The target is the IrrE N-terminal-like domain-containing protein from an unclassified Arthrobacter.

Target sequence: MDSGERLAAELGVRVVATRLPGLLVAATDGRTIYYDERLTLREKRCAITHELVHIEAGHRECQPPAVERKVRVLAAHRLVSWEAVWEHAPWANSIDELAEDVMVTKSVLSDWIASLPAETRMALQRRFECSN

Starting minibinder sequence: MSEEKSFEEKLDELAKAFEKSLKEAKEEMEEELDAFFTAALAIEGLKNALEMLSMLMKKFGATAEEAAEGFKKIISIYEKEMQ

The predicted pose of the binder on its target:
Amino acid sequence: MDSGERLAAELGVRVVATRLPGLLVAATDGRTIYYDERLTLREKRCAITHELVHIEAGHRECQPPAVERKVRVLAAHRLVSWEAVWEHAPWANSIDELAEDVMVTKSVLSDWIASLPAETRMALQRRFECSN
Amino acid sequence: MSEEKSFEEKLDELAKAFEKSLKEAKEEMEEELDAFFTAALAIEGLKNALEMLSMLMKKFGATAEEAAEGFKKIISIYEKEMQ
Repeated sequence: MDSGERLAAELGVRVVATRLPGLLVAATDGRTIYYDERLTLREKRCAITHELVHIEAGHRECQPPAVERKVRVLAAHRLVSWEAVWEHAPWANSIDELAEDVMVTKSVLSDWIASLPAETRMALQRRFECSN
Repeated sequence: MSEEKSFEEKLDELAKAFEKSLKEAKEEMEEELDAFFTAALAIEGLKNALEMLSMLMKKFGATAEEAAEGFKKIISIYEKEMQ
């Protein structure tokens, strides 16, 4: 069971695949997370976690951009393991490939990297470049 | 003379980075007055620090005493910053 699905179960939140209108990836009413059935596994994993953060924070409606940024940062930390990134970084040829290796979207991995302390980000960059 | 850092030096680097991450989470709370995100980010930071400690212990073949010291150092930082 995926960690997001495990957390959803612990919170009593249902997770339902359905066709969503337009470009909407996921939505929640606080008790059920609906995700678009056309999502890849990586996209689904990221979408569920993102909605769970909103639920945990008690959000019932659209949030301002600054709050959405905090949701993205927390979700990224929930989804991305330092160990997994550290182990995969020397073998990945691009950020897209690294994101795939650690089972997140490129945008989630980017949010995670941007949230790291500068020294930690530099250490990761050096390790990524060691693929040569 | 070895150019590689010891377990103790790497542990100190980890502790400093973790402490910095907790202080950054606290700064966001003051700006937004949002205790939820501060606490949640601190918990994720703690989990990350413990993962990094585990990796250091494996890399250096940490003794039981070194493992206990590392765990206590990380936990004490968390307790100090989040009281």

All structures and changes in binding described here come from computation rather than measurement.

Judged against the starting design, Glu51His/Met52Ile confers greatly diminished predicted binding. In the binder's second helix, Glu51 hydrogen-bonds to target Ser81 and the backbone of target Trp82, while Met52 lies against that tryptophan. The variant cannot be placed reliably on the target, and neither edit can be blamed alone. The starting design remains the running best.

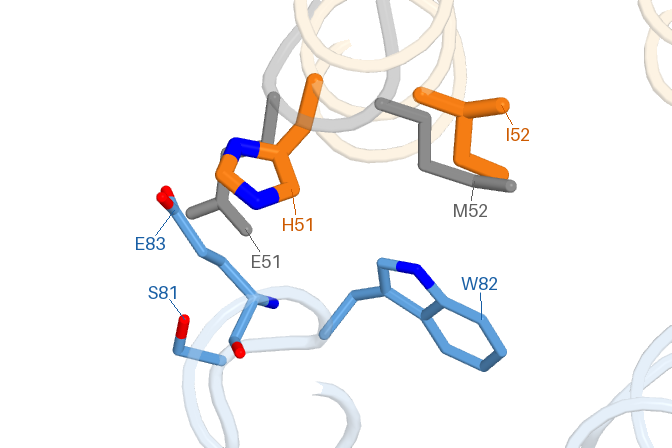
Glu51His/Met52Ile beside target Ser81, Trp82 and Glu83, with old side chains gray, new ones orange and target residues blue. These views use one predicted model apiece and draw its polar contacts as dashes; a bond that most other predictions lack is treated as absent in the text.

The binder with Glu28Gln/Met52Phe is a weaker predicted hit than the running best. Its loop residue Glu28 only grazes target Lys70, whereas Met52 rests on target Trp82. A rigid ring may fit there less readily than flexible methionine, but the edits come together and the variant's binding geometry is uncertain. Both are dropped.

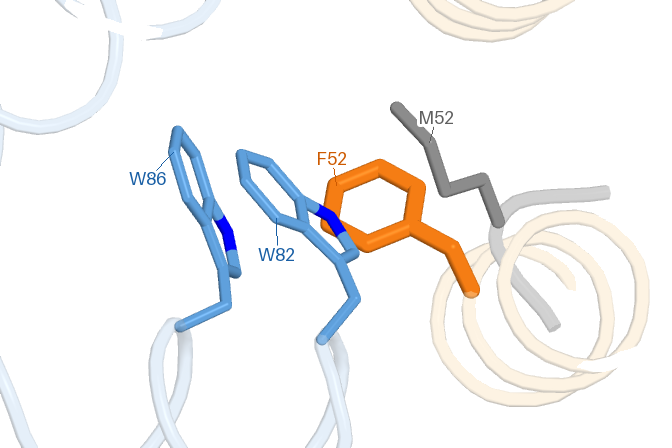
Met52Phe beside target Trp82 and Trp86.

Binding after Gly45Phe is tentatively predicted to improve. The glycine, in the second helix, has no lasting contact, while phenylalanine reaches target His77; binder Asp34 also gains a salt bridge to target Lys70. The benefit may come from these contacts or from replacing glycine, whose flexibility tends to destabilize helices. This variant becomes the running best.

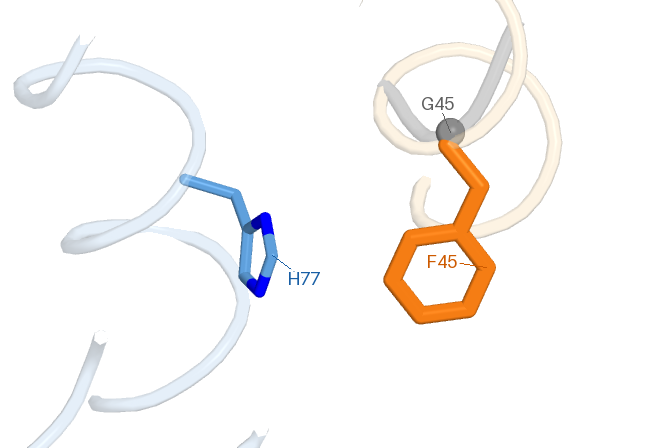
Gly45Phe beside target His77.

Here Phe36Tyr/Glu51Ile lowers predicted binding. Early in the second helix, tyrosine preserves the phenylalanine's packing against target Glu56, Ala57 and Leu74 and adds a hydrogen bond to Glu56. Isoleucine, however, gives up hydrogen bonds to target Ser81 and the backbone of Trp82 and Glu83, and merely brushes Glu83. That loss plausibly outweighs the gain, though the effects are not separated. Neither edit is kept.

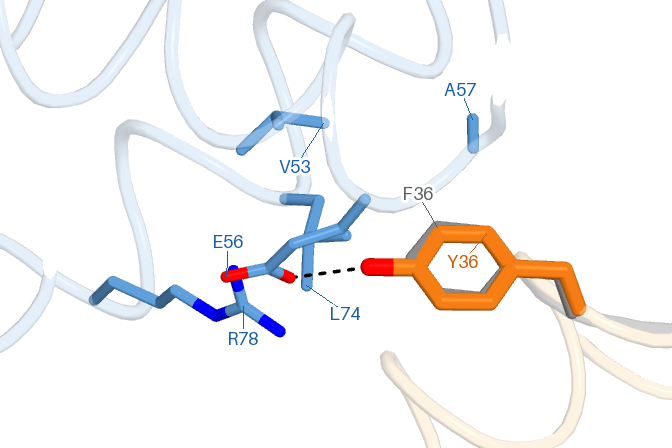
Phe36Tyr among target Glu56, Ala57 and Leu74.

Relative to the running best, Ala40Met confers diminished binding in the model and is set aside. Both side chains meet target Leu74 from the second helix, but with methionine present, binder Phe36 loses its own contact with that leucine. The longer side chain appears to crowd its neighbour.

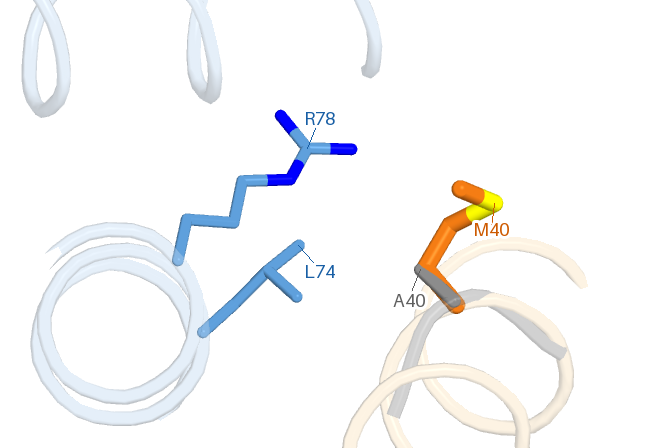
Ala40Met beside target Leu74 and Arg78.

The binder with Glu44Leu is predicted to be a far weaker hit than the running best. Midway along the second helix, Glu44 lies against target His77 and Arg78 and forms a salt bridge with the arginine. Leucine cannot pair with that charge, a likely reason why no dependable bound arrangement emerges. Glutamate stays.

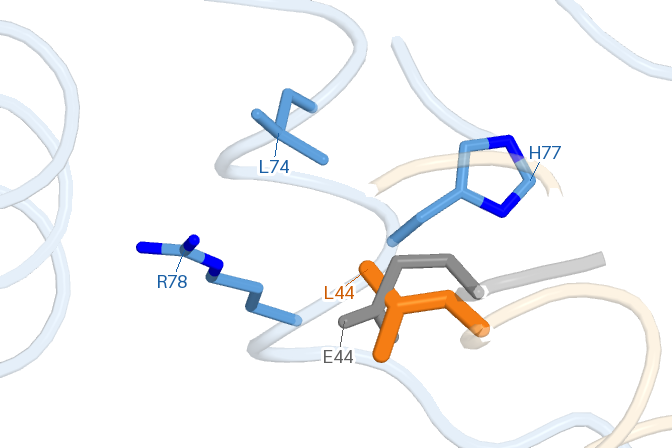
Glu44Leu among target Leu74, His77 and Arg78.

Binding after Ala40Phe is tentatively predicted to fall steeply. The alanine sits against target Leu74, while the variant finds no well-defined position on the target. Taken with the methionine result, this suggests a close approach that leaves room for only a small side chain. Alanine is retained.

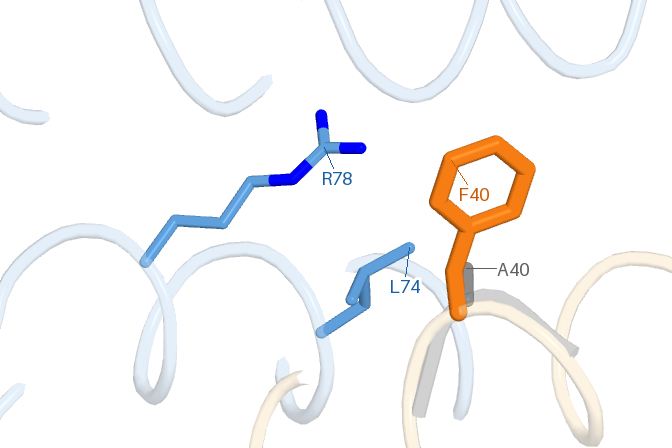
Ala40Phe beside target Leu74 and Arg78.

Here Glu44Tyr/Asn48Phe sharply lowers predicted binding and is discarded. It removes the charge that pairs with target Arg78 and, one helical turn along, puts a large ring where asparagine skims target Trp82. The new contacts cannot be modelled reliably. The result agrees with a need for glutamate at binder position 44, although bulk at position 48 may contribute.

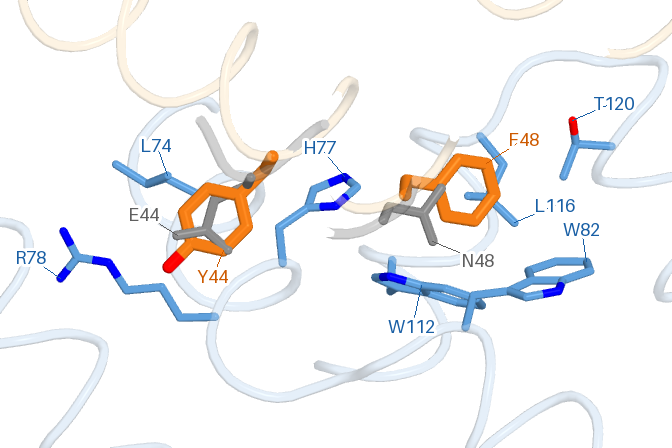
Glu44Tyr/Asn48Phe with nearby target residues, including His77, Arg78 and Trp82.

Judged against the running best, Leu33Lys/Phe45Thr confers essentially no change in predicted binding. The binder's loop loses the glancing contacts of Leu33 with target Ala57 and His59, and threonine lacks the phenylalanine's hold on target His77. Binder Leu41 shifts from target Leu74 to His77, perhaps compensating. The ring at position 45 thus seems dispensable in this setting, but neither edit is adopted.

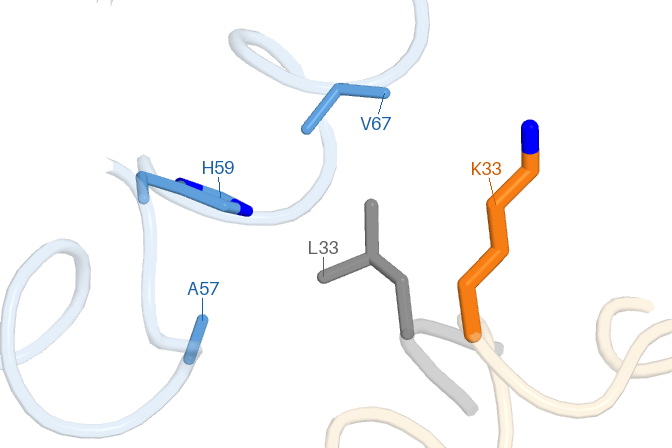
Leu33Lys near target Ala57, His59 and Val67.

The binder with Phe37Ile/Asn48Thr is a stronger predicted hit and becomes the running best. In the second helix, Phe37 contacts target His59, Lys70, Val71 and Leu74, whereas the smaller isoleucine meets Ala57 and Lys70. Thr48 keeps the asparagine's faint contact with target Trp82 and also approaches His77. Binder Glu51 settles against target Ser81, but Asp34 loses its salt bridge to target Lys70 and Phe36 leaves target Leu74. These mixed changes neither explain the gain nor assign it to one edit.

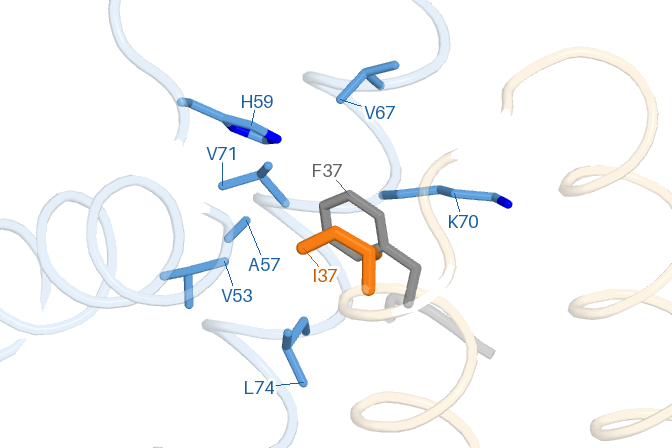
Phe37Ile among target Ala57, His59, Lys70, Val71 and Leu74.

Binding after Phe18Trp/Ala25Leu is tentatively expected to improve. Both positions lie in the first helix. Phe18 has no persistent partner, but the larger tryptophan reaches target Leu116 and Pro117, nonpolar surfaces well suited to an indole ring. Ala25 grazes target Lys70, and leucine makes no stable contact in this variant. Elsewhere, binder Met52 gains target Thr120, while Glu44 and Met55 lose packing against target Arg78 and Trp82, respectively. The tryptophan offers a plausible explanation, though it is not tested alone. Both edits carry forward.

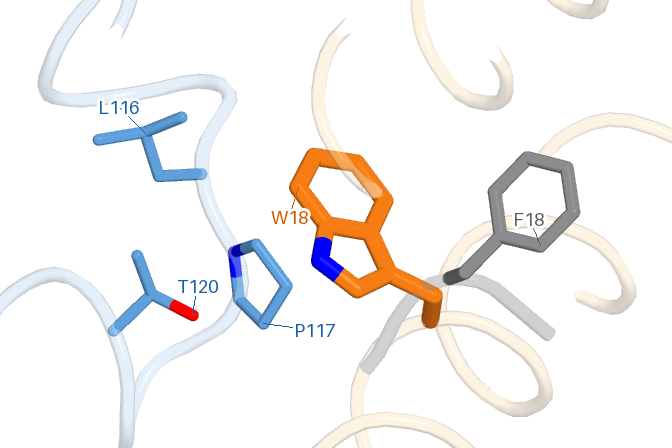
Phe18Trp beside target Leu116, Pro117 and Thr120.

Here Glu51Gln keeps predicted binding steady. Glutamine retains the hydrogen bond to the backbone of target Trp82 without the glutamate's packing against Ser81 and Trp82, and binder Met55 regains contact with that tryptophan. Hydrogen bonding therefore seems to matter more than charge at this position. The running best is unchanged.

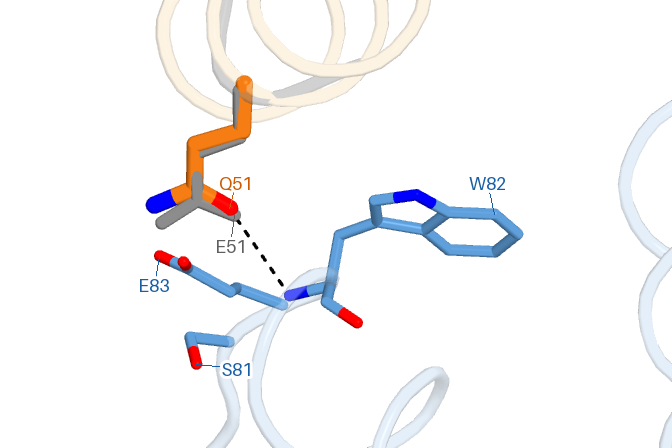
Glu51Gln beside target Ser81, Trp82 and Glu83.

Compared with the running best, Ala17Ile confers no appreciable change in computed binding and is not kept. This first-helix alanine touches target Pro117, and isoleucine extends to Glu119 as well. Binder Glu51 gains a hydrogen bond to the backbone of target Glu83 and Met55 meets target Trp82, but Trp18 loses target Leu116. The gains and the loss may cancel.

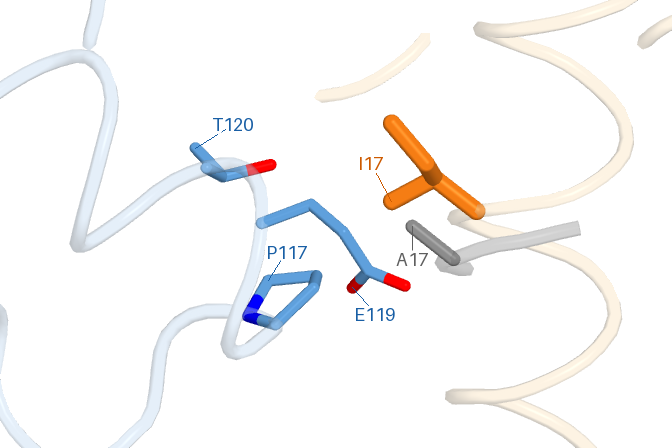
Ala17Ile beside target Pro117, Glu119 and Thr120.

The binder with Met29Asp/Glu51Gln is a stronger predicted hit than the running best and replaces it. Gln51 lies against target Trp82 and preserves the hydrogen bond to its backbone, while neither side chain at loop position 29 engages the target steadily. Since Glu51Gln alone is neutral, the gain points to Met29Asp, by itself or in combination. Its effect may be an indirect adjustment of the loop: binder Asp34, Ile37 and Glu44 gain packing with target Val67, Val71 and Leu74, respectively, as binder Glu28 loses a salt bridge to target Lys70.

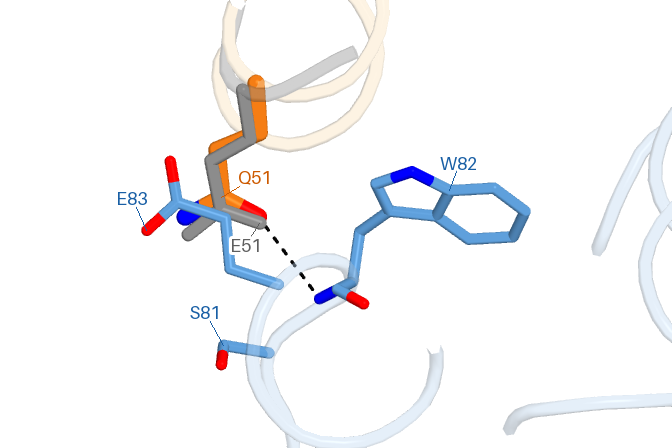
Glu51Gln with target Ser81, Trp82 and Glu83.

Binding after Ile43Ala is tentatively predicted to be unchanged. Neither side chain at this second-helix position holds a contact with the target, which may explain the tolerance. Binder Lys47 gains a hydrogen bond to the backbone of target His77, and Leu25 loses the contact with target Lys70 that it has in the running best. The edit is not adopted.

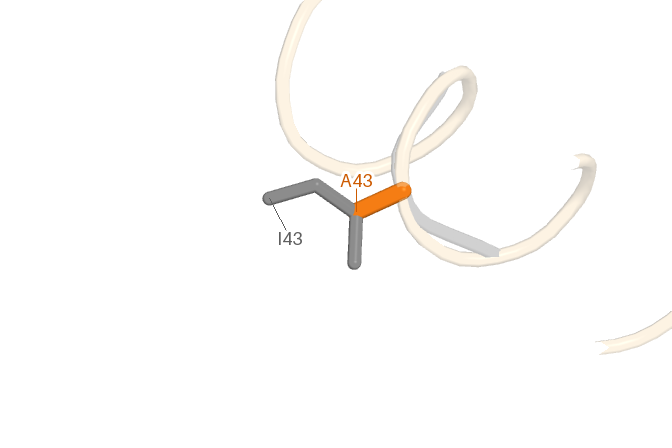
Ile43Ala, with no target residue near enough to be drawn.

Here Lys26Leu/Ile75Leu holds predicted binding about level. These positions, in the first and third helices, have no sustained target contact before or after the edits. Binder Leu25, Asp34 and Glu44 lose packing with target Lys70, Val67 and Leu74, respectively, at no evident net cost. Neither edit is retained.

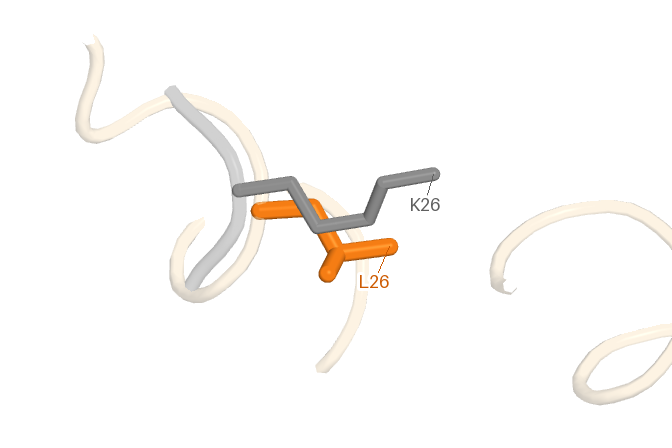
Lys26Leu, with no target residue close enough to appear.

The best design overall carries Phe18Trp/Ala25Leu/Met29Asp/Phe37Ile/Gly45Phe/Asn48Thr/Glu51Gln. It is predicted to bind far better than the starting design, and its interface is modelled with confidence.

Final sequence: MSEEKSFEEKLDELAKAWEKSLKELKEEDEEELDAFITAALAIEFLKTALQMLSMLMKKFGATAEEAAEGFKKIISIYEKEMQ

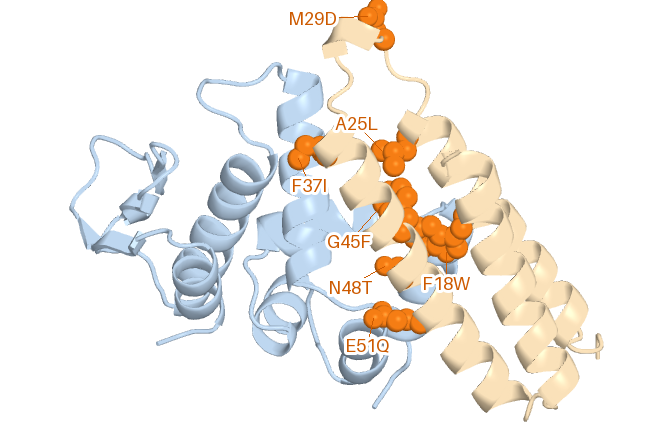
The whole final complex, with the target pale blue, the binder pale orange and side chains that differ from the start as orange spheres.

The predictions favor an interface carried by the binder's second helix, with hydrophobic packing around well-placed polar groups. At one end, binder Phe36, Ile37, Ala40 and Leu41 cover the target surface around Ala57, Lys70, Val71 and Leu74, and position 40 does best when small. In the middle, binder Glu44 supplies a negative charge for target Arg78, while Phe45 lies against target His77 and Thr48 hydrogen-bonds to it; position 45 appears to prefer a side chain to glycine without strictly needing a ring. Farther along, position 51 suits glutamate or glutamine, which can bond to the backbone of target Trp82, and the flexible Met52 and Met55 rest against that tryptophan.

Beyond this helix, the favored design has a large aromatic at binder position 18, reaching target Leu116 and Pro117, and an aspartate at loop position 29, although each arrives with a companion edit. The predictions argue most directly against bulk at position 40 and against trading the charge at position 44 for a hydrophobic side chain. Less certainly, because the evidence comes from paired edits, they disfavor histidine or isoleucine at position 51 and isoleucine or phenylalanine at position 52.